Q: The target is the small subunit of assimilatory nitrite reductase [NAD(P)H] from Planctomycetota.

Target sequence: MAEFVTVAKVGDIPPGQGQAFNVSGRMAAVFHNADGTYQAIDDFCPHMGASLAGGYVEDGVVMCPWHAWGFQLCDGAWIDNPKVKVDCFDVRVEGDQIQVRVNAKEE

Starting minibinder: RKRRLKISKLSDEKLMEEYLEIMEKQEPVRPVEKLGPKMYAVVFKLEEGEYLIVIHQRVGGEKFVYMEEVEAEDEEEVRKEIEEGFKELEEAAQ

Co-folded model of the target and the binder:
């Protein structure tokens, strides 16, 4: 596991929205949930590689902006076939800093 | 010239295969547009002047897919067709 990397300050990501960050060589989509929590997943949609950070979020599901594949933010699962998942990353708030830790890709 | 939107349940296995074939092979002409709660539109360009509109709707955990081929000069004309199709889908869903 890599170390936590500061990606943004609290307030930089409006509630209900996400932004993508390069964290230790992986692109992480970091979402600011309406309840004030943060969740992070792999930004790469496994279908055709669209950025998930720019997708609409509804009921804890981000909709890929190219083909509307929906992924649960809590576990990365594609809602139409949960056997397909994107990686989830660790996110924490330390002081006013939003920090993310990604894992290495496994193949 | 223009075809009306078809309303189909994605739970139909044959329709699911057709839907996935289209969605897995083509990049849409622009980002997905949200039409309403759990309702999103995707547009593909099939050839010059011909587009495919795909509307996704989720109701009670089931996914419905509405697909229509339209002739259009540009994406703005396609957007107008999406608005008309959305009204038809709302009426059918009531």

A: All structures and outcomes here come from computer prediction, not from measurement.

Q: What does Glu33→Asp/Phe44→Met do to the binder? Glu33 grazes target Tyr56, and Phe44 rests on target His67.

A: Computed binding is essentially unchanged. Asp33 still grazes Tyr56 and Met44 only brushes His67, so the aromatic contact seems dispensable. The starting design remains the current lead.

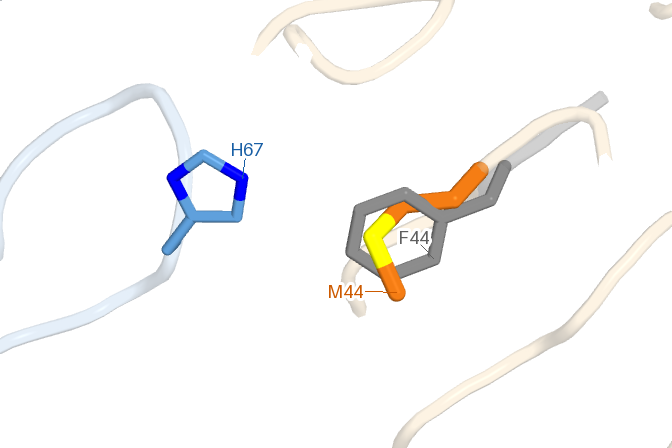
Phe44→Met beside target His67, with the old side chain gray, the new one orange and target residues blue. These views use one predicted model apiece and draw its polar contacts as dashes; the description keeps to bonds found in a majority of the models.

Q: And Gln26→Glu/Glu33→Asp/Phe44→Met? Gln26 hydrogen-bonds to target His67 through its backbone.

A: The predicted effect is again neutral. Glu26 keeps that bond, which needs no particular side chain. Asp33 and Met44 lose contact, while binder Leu20 meets target Trp69.

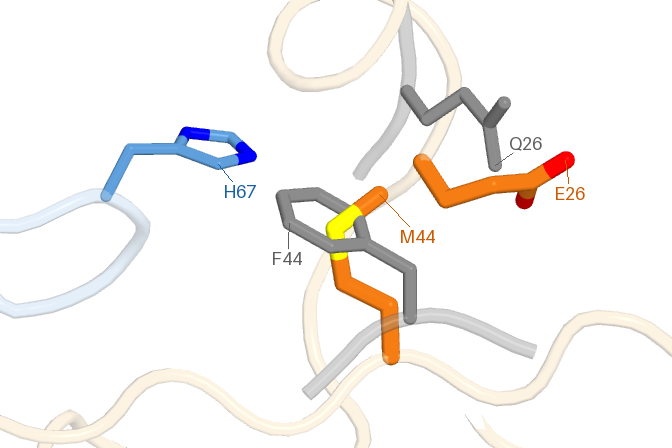
Gln26→Glu/Phe44→Met near target His67.

Q: Met23→Trp/Val32→Trp? Met23 lies on target His67, and its backbone bonds to that residue and His47. Val32 nestles against target Pro65 through Ala68, with a backbone bond to Pro65.

A: This mutant is predicted to bind worse, with no reliable placement on the target. Either bulky indole may crowd the loop around His67.

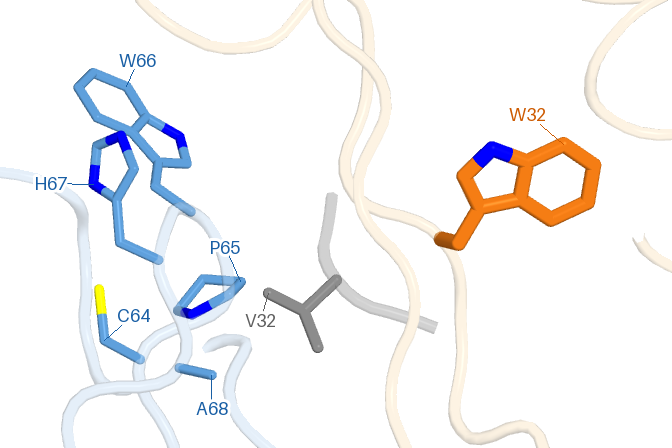
Val32→Trp with target Cys64 through Ala68.

Q: What about Lys34→Met/Tyr40→Ile? Both touch target Tyr56 and engage Glu58, Lys34 by a salt bridge and Tyr40 by a hydrogen bond. Tyr40 also covers target Met63.

A: Computed binding goes down, and the docking becomes uncertain. Neither new side chain can hydrogen-bond to Glu58, a plausible cause.

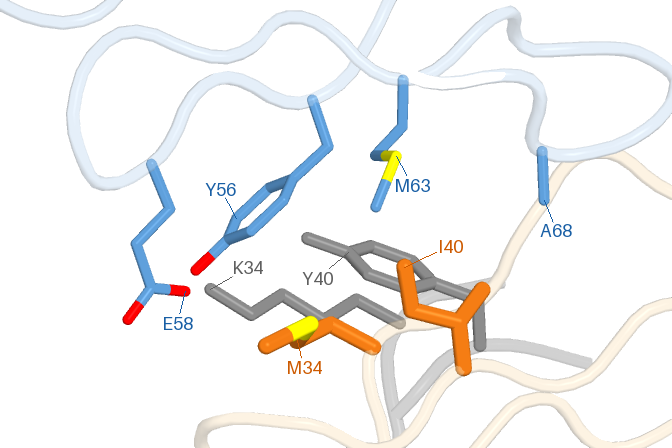
Lys34→Met/Tyr40→Ile with target Tyr56, Glu58 and Met63.

Q: Glu24→Ser/Pro31→Phe? Glu24 leans on target His47, and Pro31 skims target Pro65.

A: The predicted effect is negative, with no trustworthy arrangement. Losing proline may loosen the binder loop that presents Val32, though serine could also contribute.

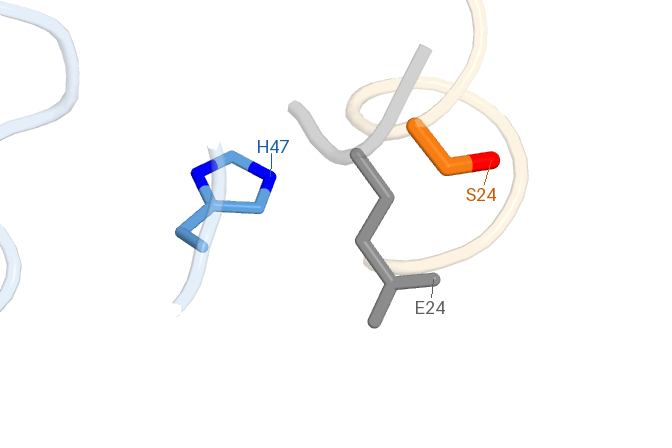
Glu24→Ser near target His47, overlaid on the current lead's pose.

Q: Glu27→Ser/Lys38→Glu? Glu27 lies against target Trp66. Lys38 pairs with target Asp59, and its backbone bonds to Glu58.

A: The modelled interface deteriorates and has no dependable geometry. Glu38 would bring negative charge to an acidic patch, and serine offers Trp66 less surface.

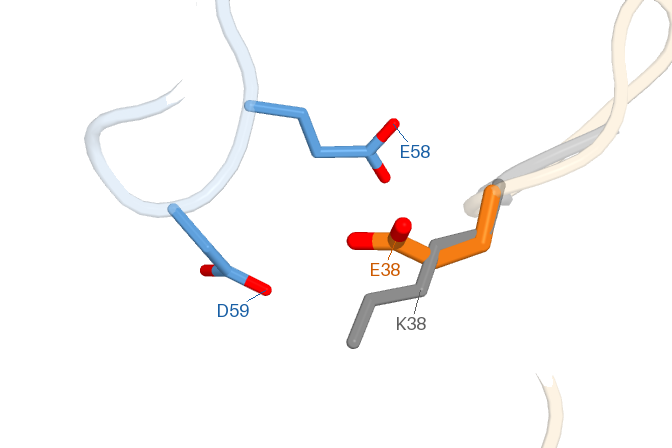
Lys38→Glu facing target Glu58 and Asp59.

Q: How does Glu24→Leu/Glu33→Gln/Val42→Leu fare? The old residues meet target His47, Tyr56 (faintly) and His67, respectively.

A: Computed binding holds about level. Leu42 keeps the His67 contact, Leu24 only brushes target His47 and Met48, and Gln33 makes no lasting contact. Binder Val32 slips off Trp66 and His67, apparently at little net cost.

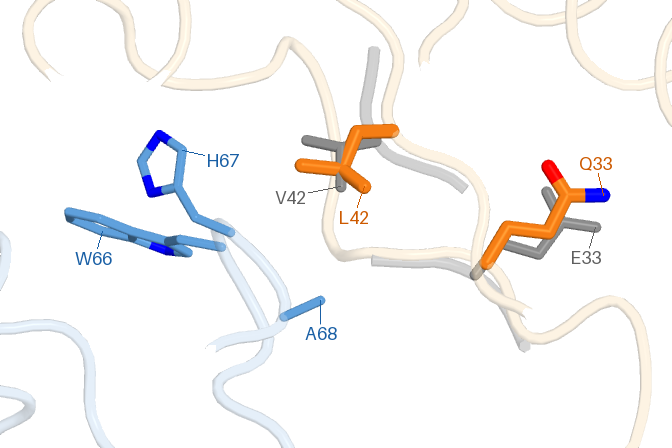
Glu33→Gln/Val42→Leu with target Trp66, His67 and Ala68.

Q: Val32→Ala/Lys38→Asn/Val42→Trp/Gln57→Trp? The valines contact the target's His67 loop, Lys38 pairs with target Asp59, and Gln57 has no steady partner.

A: The mutant is predicted to bind worse and finds no convincing position. Reduced packing, a lost charge and added bulk are all possible causes.

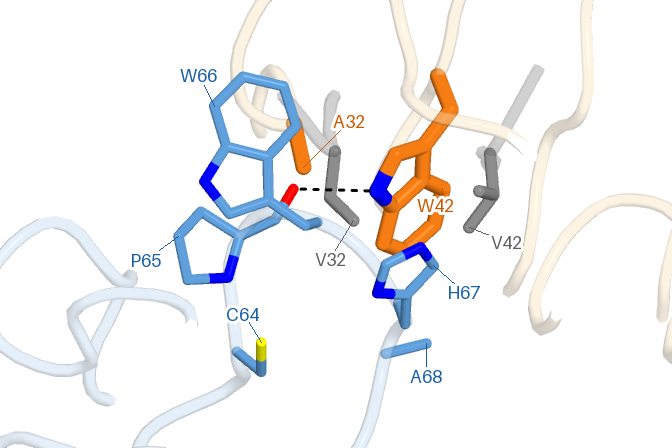
Val32→Ala/Val42→Trp with target Cys64 through Ala68.

Q: Glu33→Leu/Val42→Met? Glu33 is at the edge of target Tyr56, and Val42 sits on target His67.

A: The modelled interface improves greatly, making this the current lead. Met42 reaches target Ala68 as well as His67, while binder Val32 lets go of His67. Flexible methionine may fit this spot better than branched valine or leucine. Leu33 has no steady contact but could help indirectly.

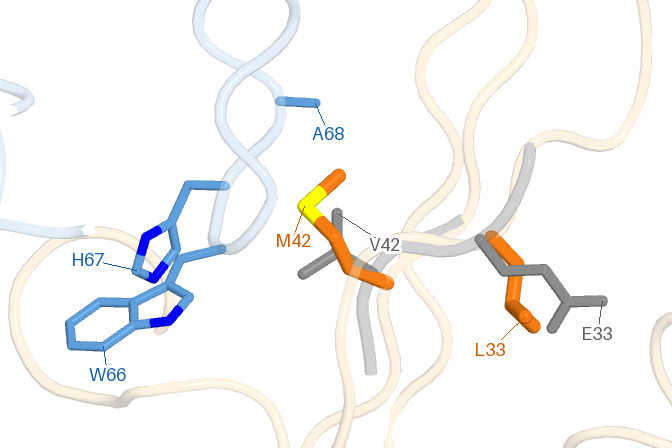
Glu33→Leu/Val42→Met with target Trp66, His67 and Ala68.

Q: On that lead, Phe44→Leu/His56→Gln? Phe44 touches target His67, and binder His56 skims His67 and Ala68.

A: Computed binding goes down. Gln56 hydrogen-bonds to the Ala68 backbone, but Met42 loses Ala68 and Leu44 leaves the interface. Since methionine was tolerated at 44, disturbed Met42 packing seems the likelier cost.

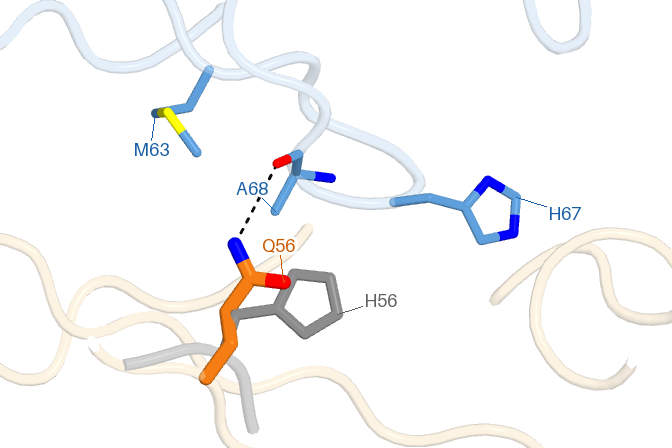
His56→Gln with target Met63, His67 and Ala68.

Q: Met23→Phe/Pro37→Ile? Met23 engages target His47 and His67, and Pro37 barely reaches target Glu58.

A: The predicted effect is negative. Phe23 keeps a backbone bond to His67 but no longer packs there, and binder Val32 loses target Trp66 and Ala68. Ile37 still only grazes Glu58. A rigid ring may suit position 23 poorly.

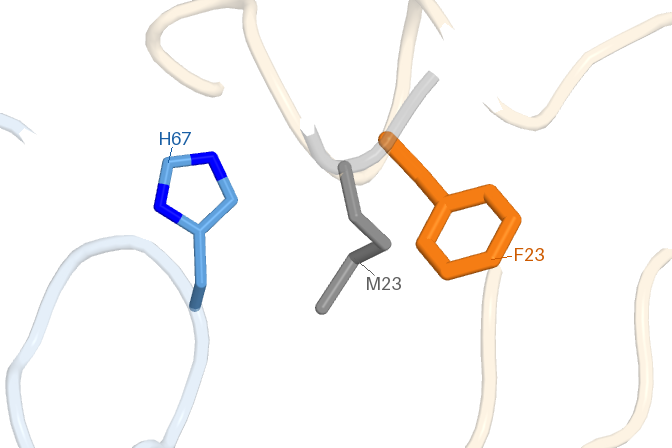
Met23→Phe beside target His67.

Q: Glu24→Asp/Lys34→Arg/Met42→Asn? Glu24 brushes target His47 and Met48, Lys34 meets target Tyr56 and Glu58, and Met42 covers target His67 and Ala68.

A: Computed binding drops sharply, leaving no credible complex. Short, polar asparagine probably cannot reproduce methionine's packing, and arginine may fit differently despite keeping the charge.

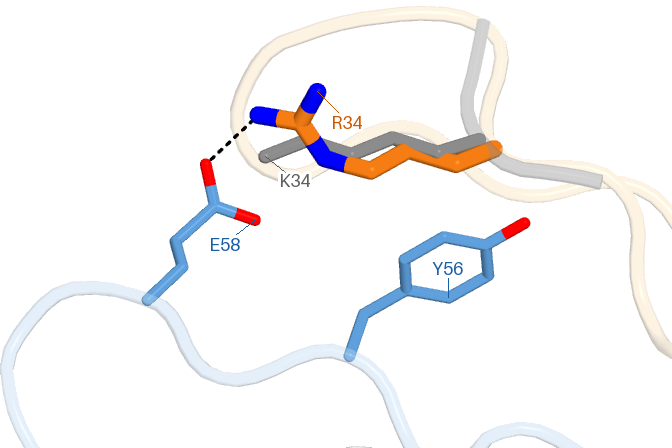
Lys34→Arg with target Tyr56 and Glu58.

Q: Met16→Lys/Ile22→Ala/Val29→Ala/Gly36→Glu? None of these touches the target steadily.

A: This mutant is predicted to bind better and becomes the current lead. Ala22 gains a backbone bond to target His67 as binder Met23 loses its own, and the other replacements make no lasting contact. That exchange does not readily explain the gain.

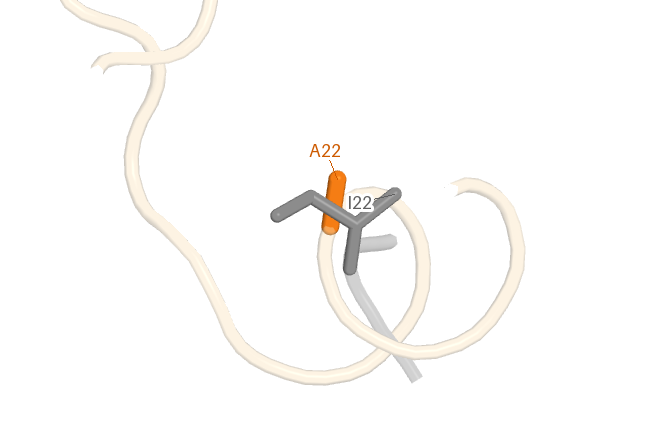
Ile22→Ala, with no target residue close enough to draw.

Q: Glu24→Tyr/Lys25→Met? Both lightly touch target Met48, and Glu24 also skims His47.

A: The modelled interface deteriorates severely, and the binder's position is unresolved. Tyrosine may be too bulky here, or losing both charges may unsettle the end of the binder's first helix.

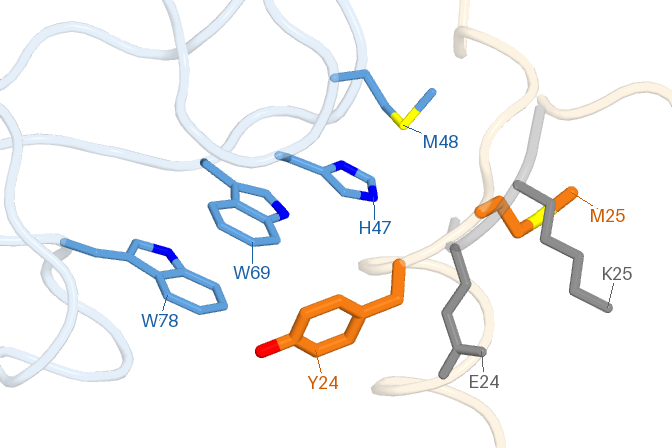
Glu24→Tyr/Lys25→Met with target His47, Met48, Trp69 and Trp78.

Q: Gln26→Pro/His56→Thr/Gly60→Lys? Gln26's backbone bonds to target His67, binder His56 grazes it, and Gly60 has no steady partner.

A: Computed binding goes down. Pro26 keeps the bond, but Thr56 and Lys60 make no stable contact, and Met42 loses target Ala68. That loss also accompanied His56→Gln, suggesting that the histidine supports Met42.

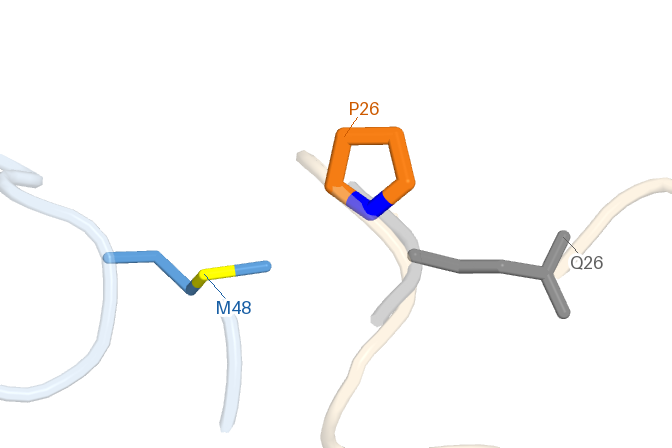
Gln26→Pro near target Met48.

Q: Arg30→Leu/Lys34→Ala/Lys38→Ala/Phe44→Asp? Arg30 skims target Pro65, Lys34 rests on Tyr56, Lys38 engages Glu58 and Asp59, and Phe44 contacts His67.

A: The predicted effect is strongly negative, with no reliable docking. Removing positive charges while adding a negative one probably clashes with the target's acidic surface.

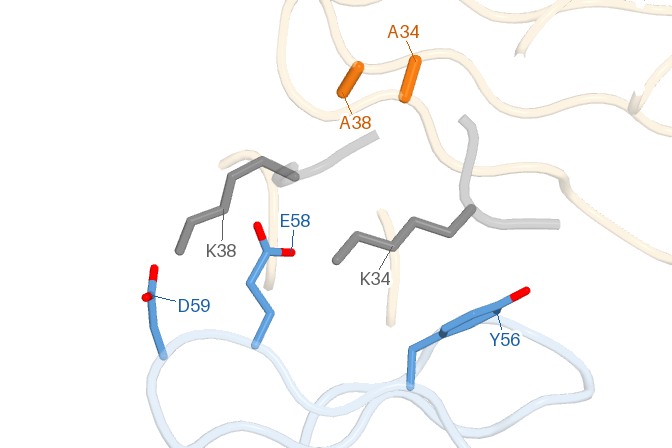
Lys34→Ala/Lys38→Ala with target Tyr56, Glu58 and Asp59, overlaid on the current lead's pose.

Q: Leu33→Phe/Lys34→His? Leu33 just reaches target Tyr56, and Lys34 lies against it.

A: This mutant is predicted to bind far worse and has no settled placement. Histidine lacks lysine's reach and dependable charge, though phenylalanine's bulk may matter too.

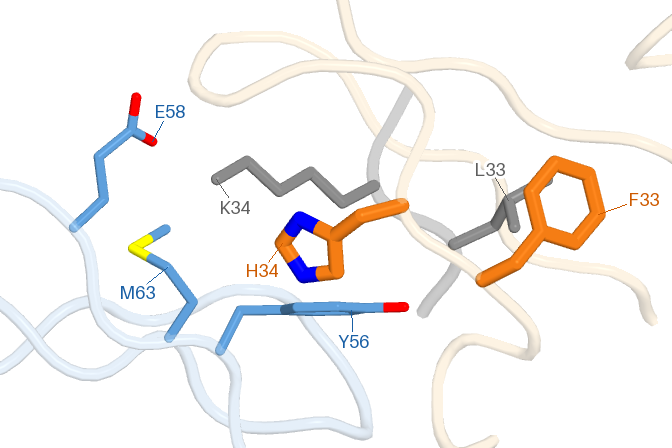
Leu33→Phe/Lys34→His with target Tyr56, Glu58 and Met63, overlaid on the current lead's pose.

Q: Gln26→Pro/Gln57→Lys/Phe86→Ala? Gln26 has its backbone bond to target His67, and the others lack steady contacts.

A: Computed binding goes up, and this becomes the current lead. Pro26 brushes target Met48, Trp66 and His67. Binder Lys25's backbone now bonds to His67, Ala22's no longer does, and Val32 regains Trp66. Proline may shape the loop, but these shifts also appeared in the earlier Pro26 mutant, so Lys57 or Ala86 may contribute from outside the interface.

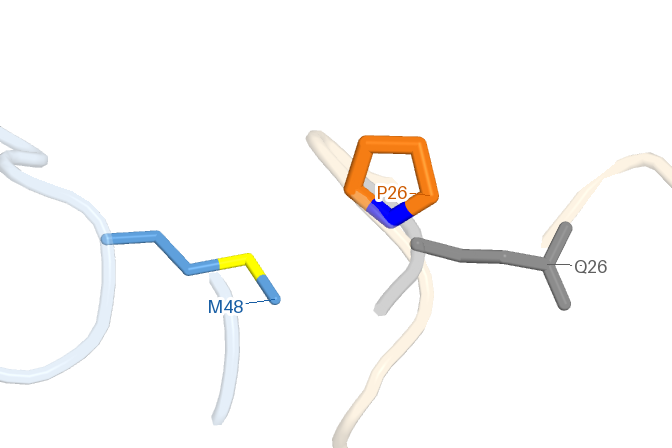
Gln26→Pro beside target Met48.

Q: Glu27→Lys/Pro31→Lys/Met42→Ala/Arg58→His? Glu27 touches target Trp66, Pro31 skims Pro65, and Met42 covers His67 and Ala68. Binder Arg58 lies on target Ile79 and pairs with Asp80.

A: Computed binding falls steeply, and no dependable complex emerges. Alanine probably leaves a gap and histidine likely weakens the salt bridge, but neither is tested alone.

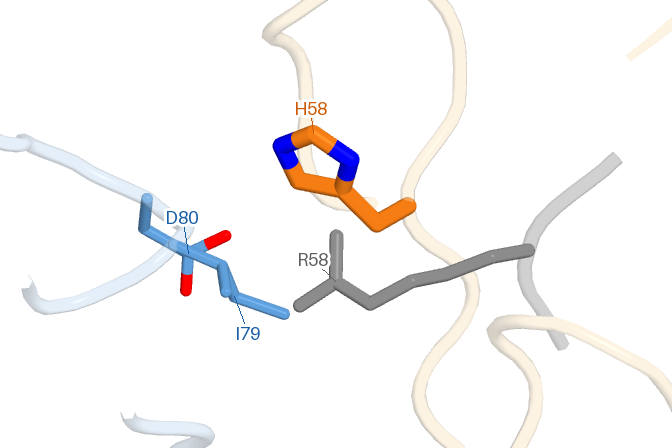
Arg58→His with target Ile79 and Asp80.

Q: Which design comes out best?

A: The one carrying Glu33→Leu/Val42→Met, Met16→Lys/Ile22→Ala/Val29→Ala/Gly36→Glu and Gln26→Pro/Gln57→Lys/Phe86→Ala. It is predicted to bind far better than the start, with a confidently modelled interface.

Final sequence: RKRRLKISKLSDEKLKEEYLEAMEKPEPARPVLKLEPKMYAMVFKLEEGEYLIVIHKRVGGEKFVYMEEVEAEDEEEVRKEIEEGAKELEEAAQ

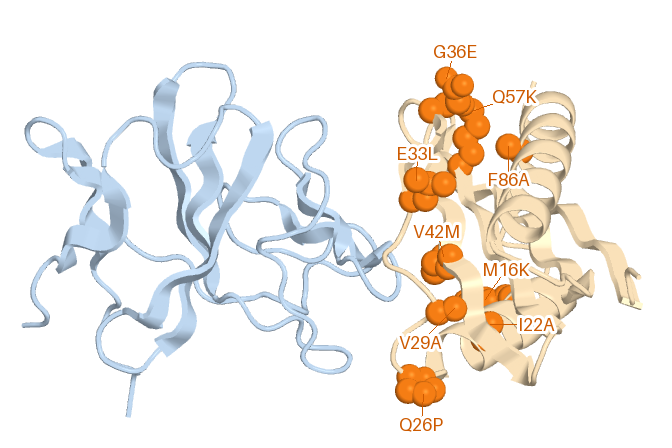
The final complex, with the target pale blue, the binder pale orange and side chains that differ from the start as orange spheres.

Q: What does this target want from a binder?

A: The predictions favor medium-sized hydrophobic side chains around the target's loop from Pro65 to Ala68: binder Met23, Val32 and Met42, with His56 kept nearby. Binder Glu27 and Pro28 lie on target Trp66, and backbone bonds from binder residues 23, 25 and 32 reach target His47, His67 and Pro65.

They also favor positive and hydrogen-bonding partners for the target's acids: binder Lys34 and Tyr40 at Glu58, Lys38 at Asp59, and Arg58 and Lys63 at Asp80. Binder positions 26 and 44 appear more forgiving.

Replacements came in groups, so individual blame is uncertain, but the predictions argue against large rings at binder positions 23, 32 and 42, small or polar residues at 42, and giving up Lys34 or Lys38.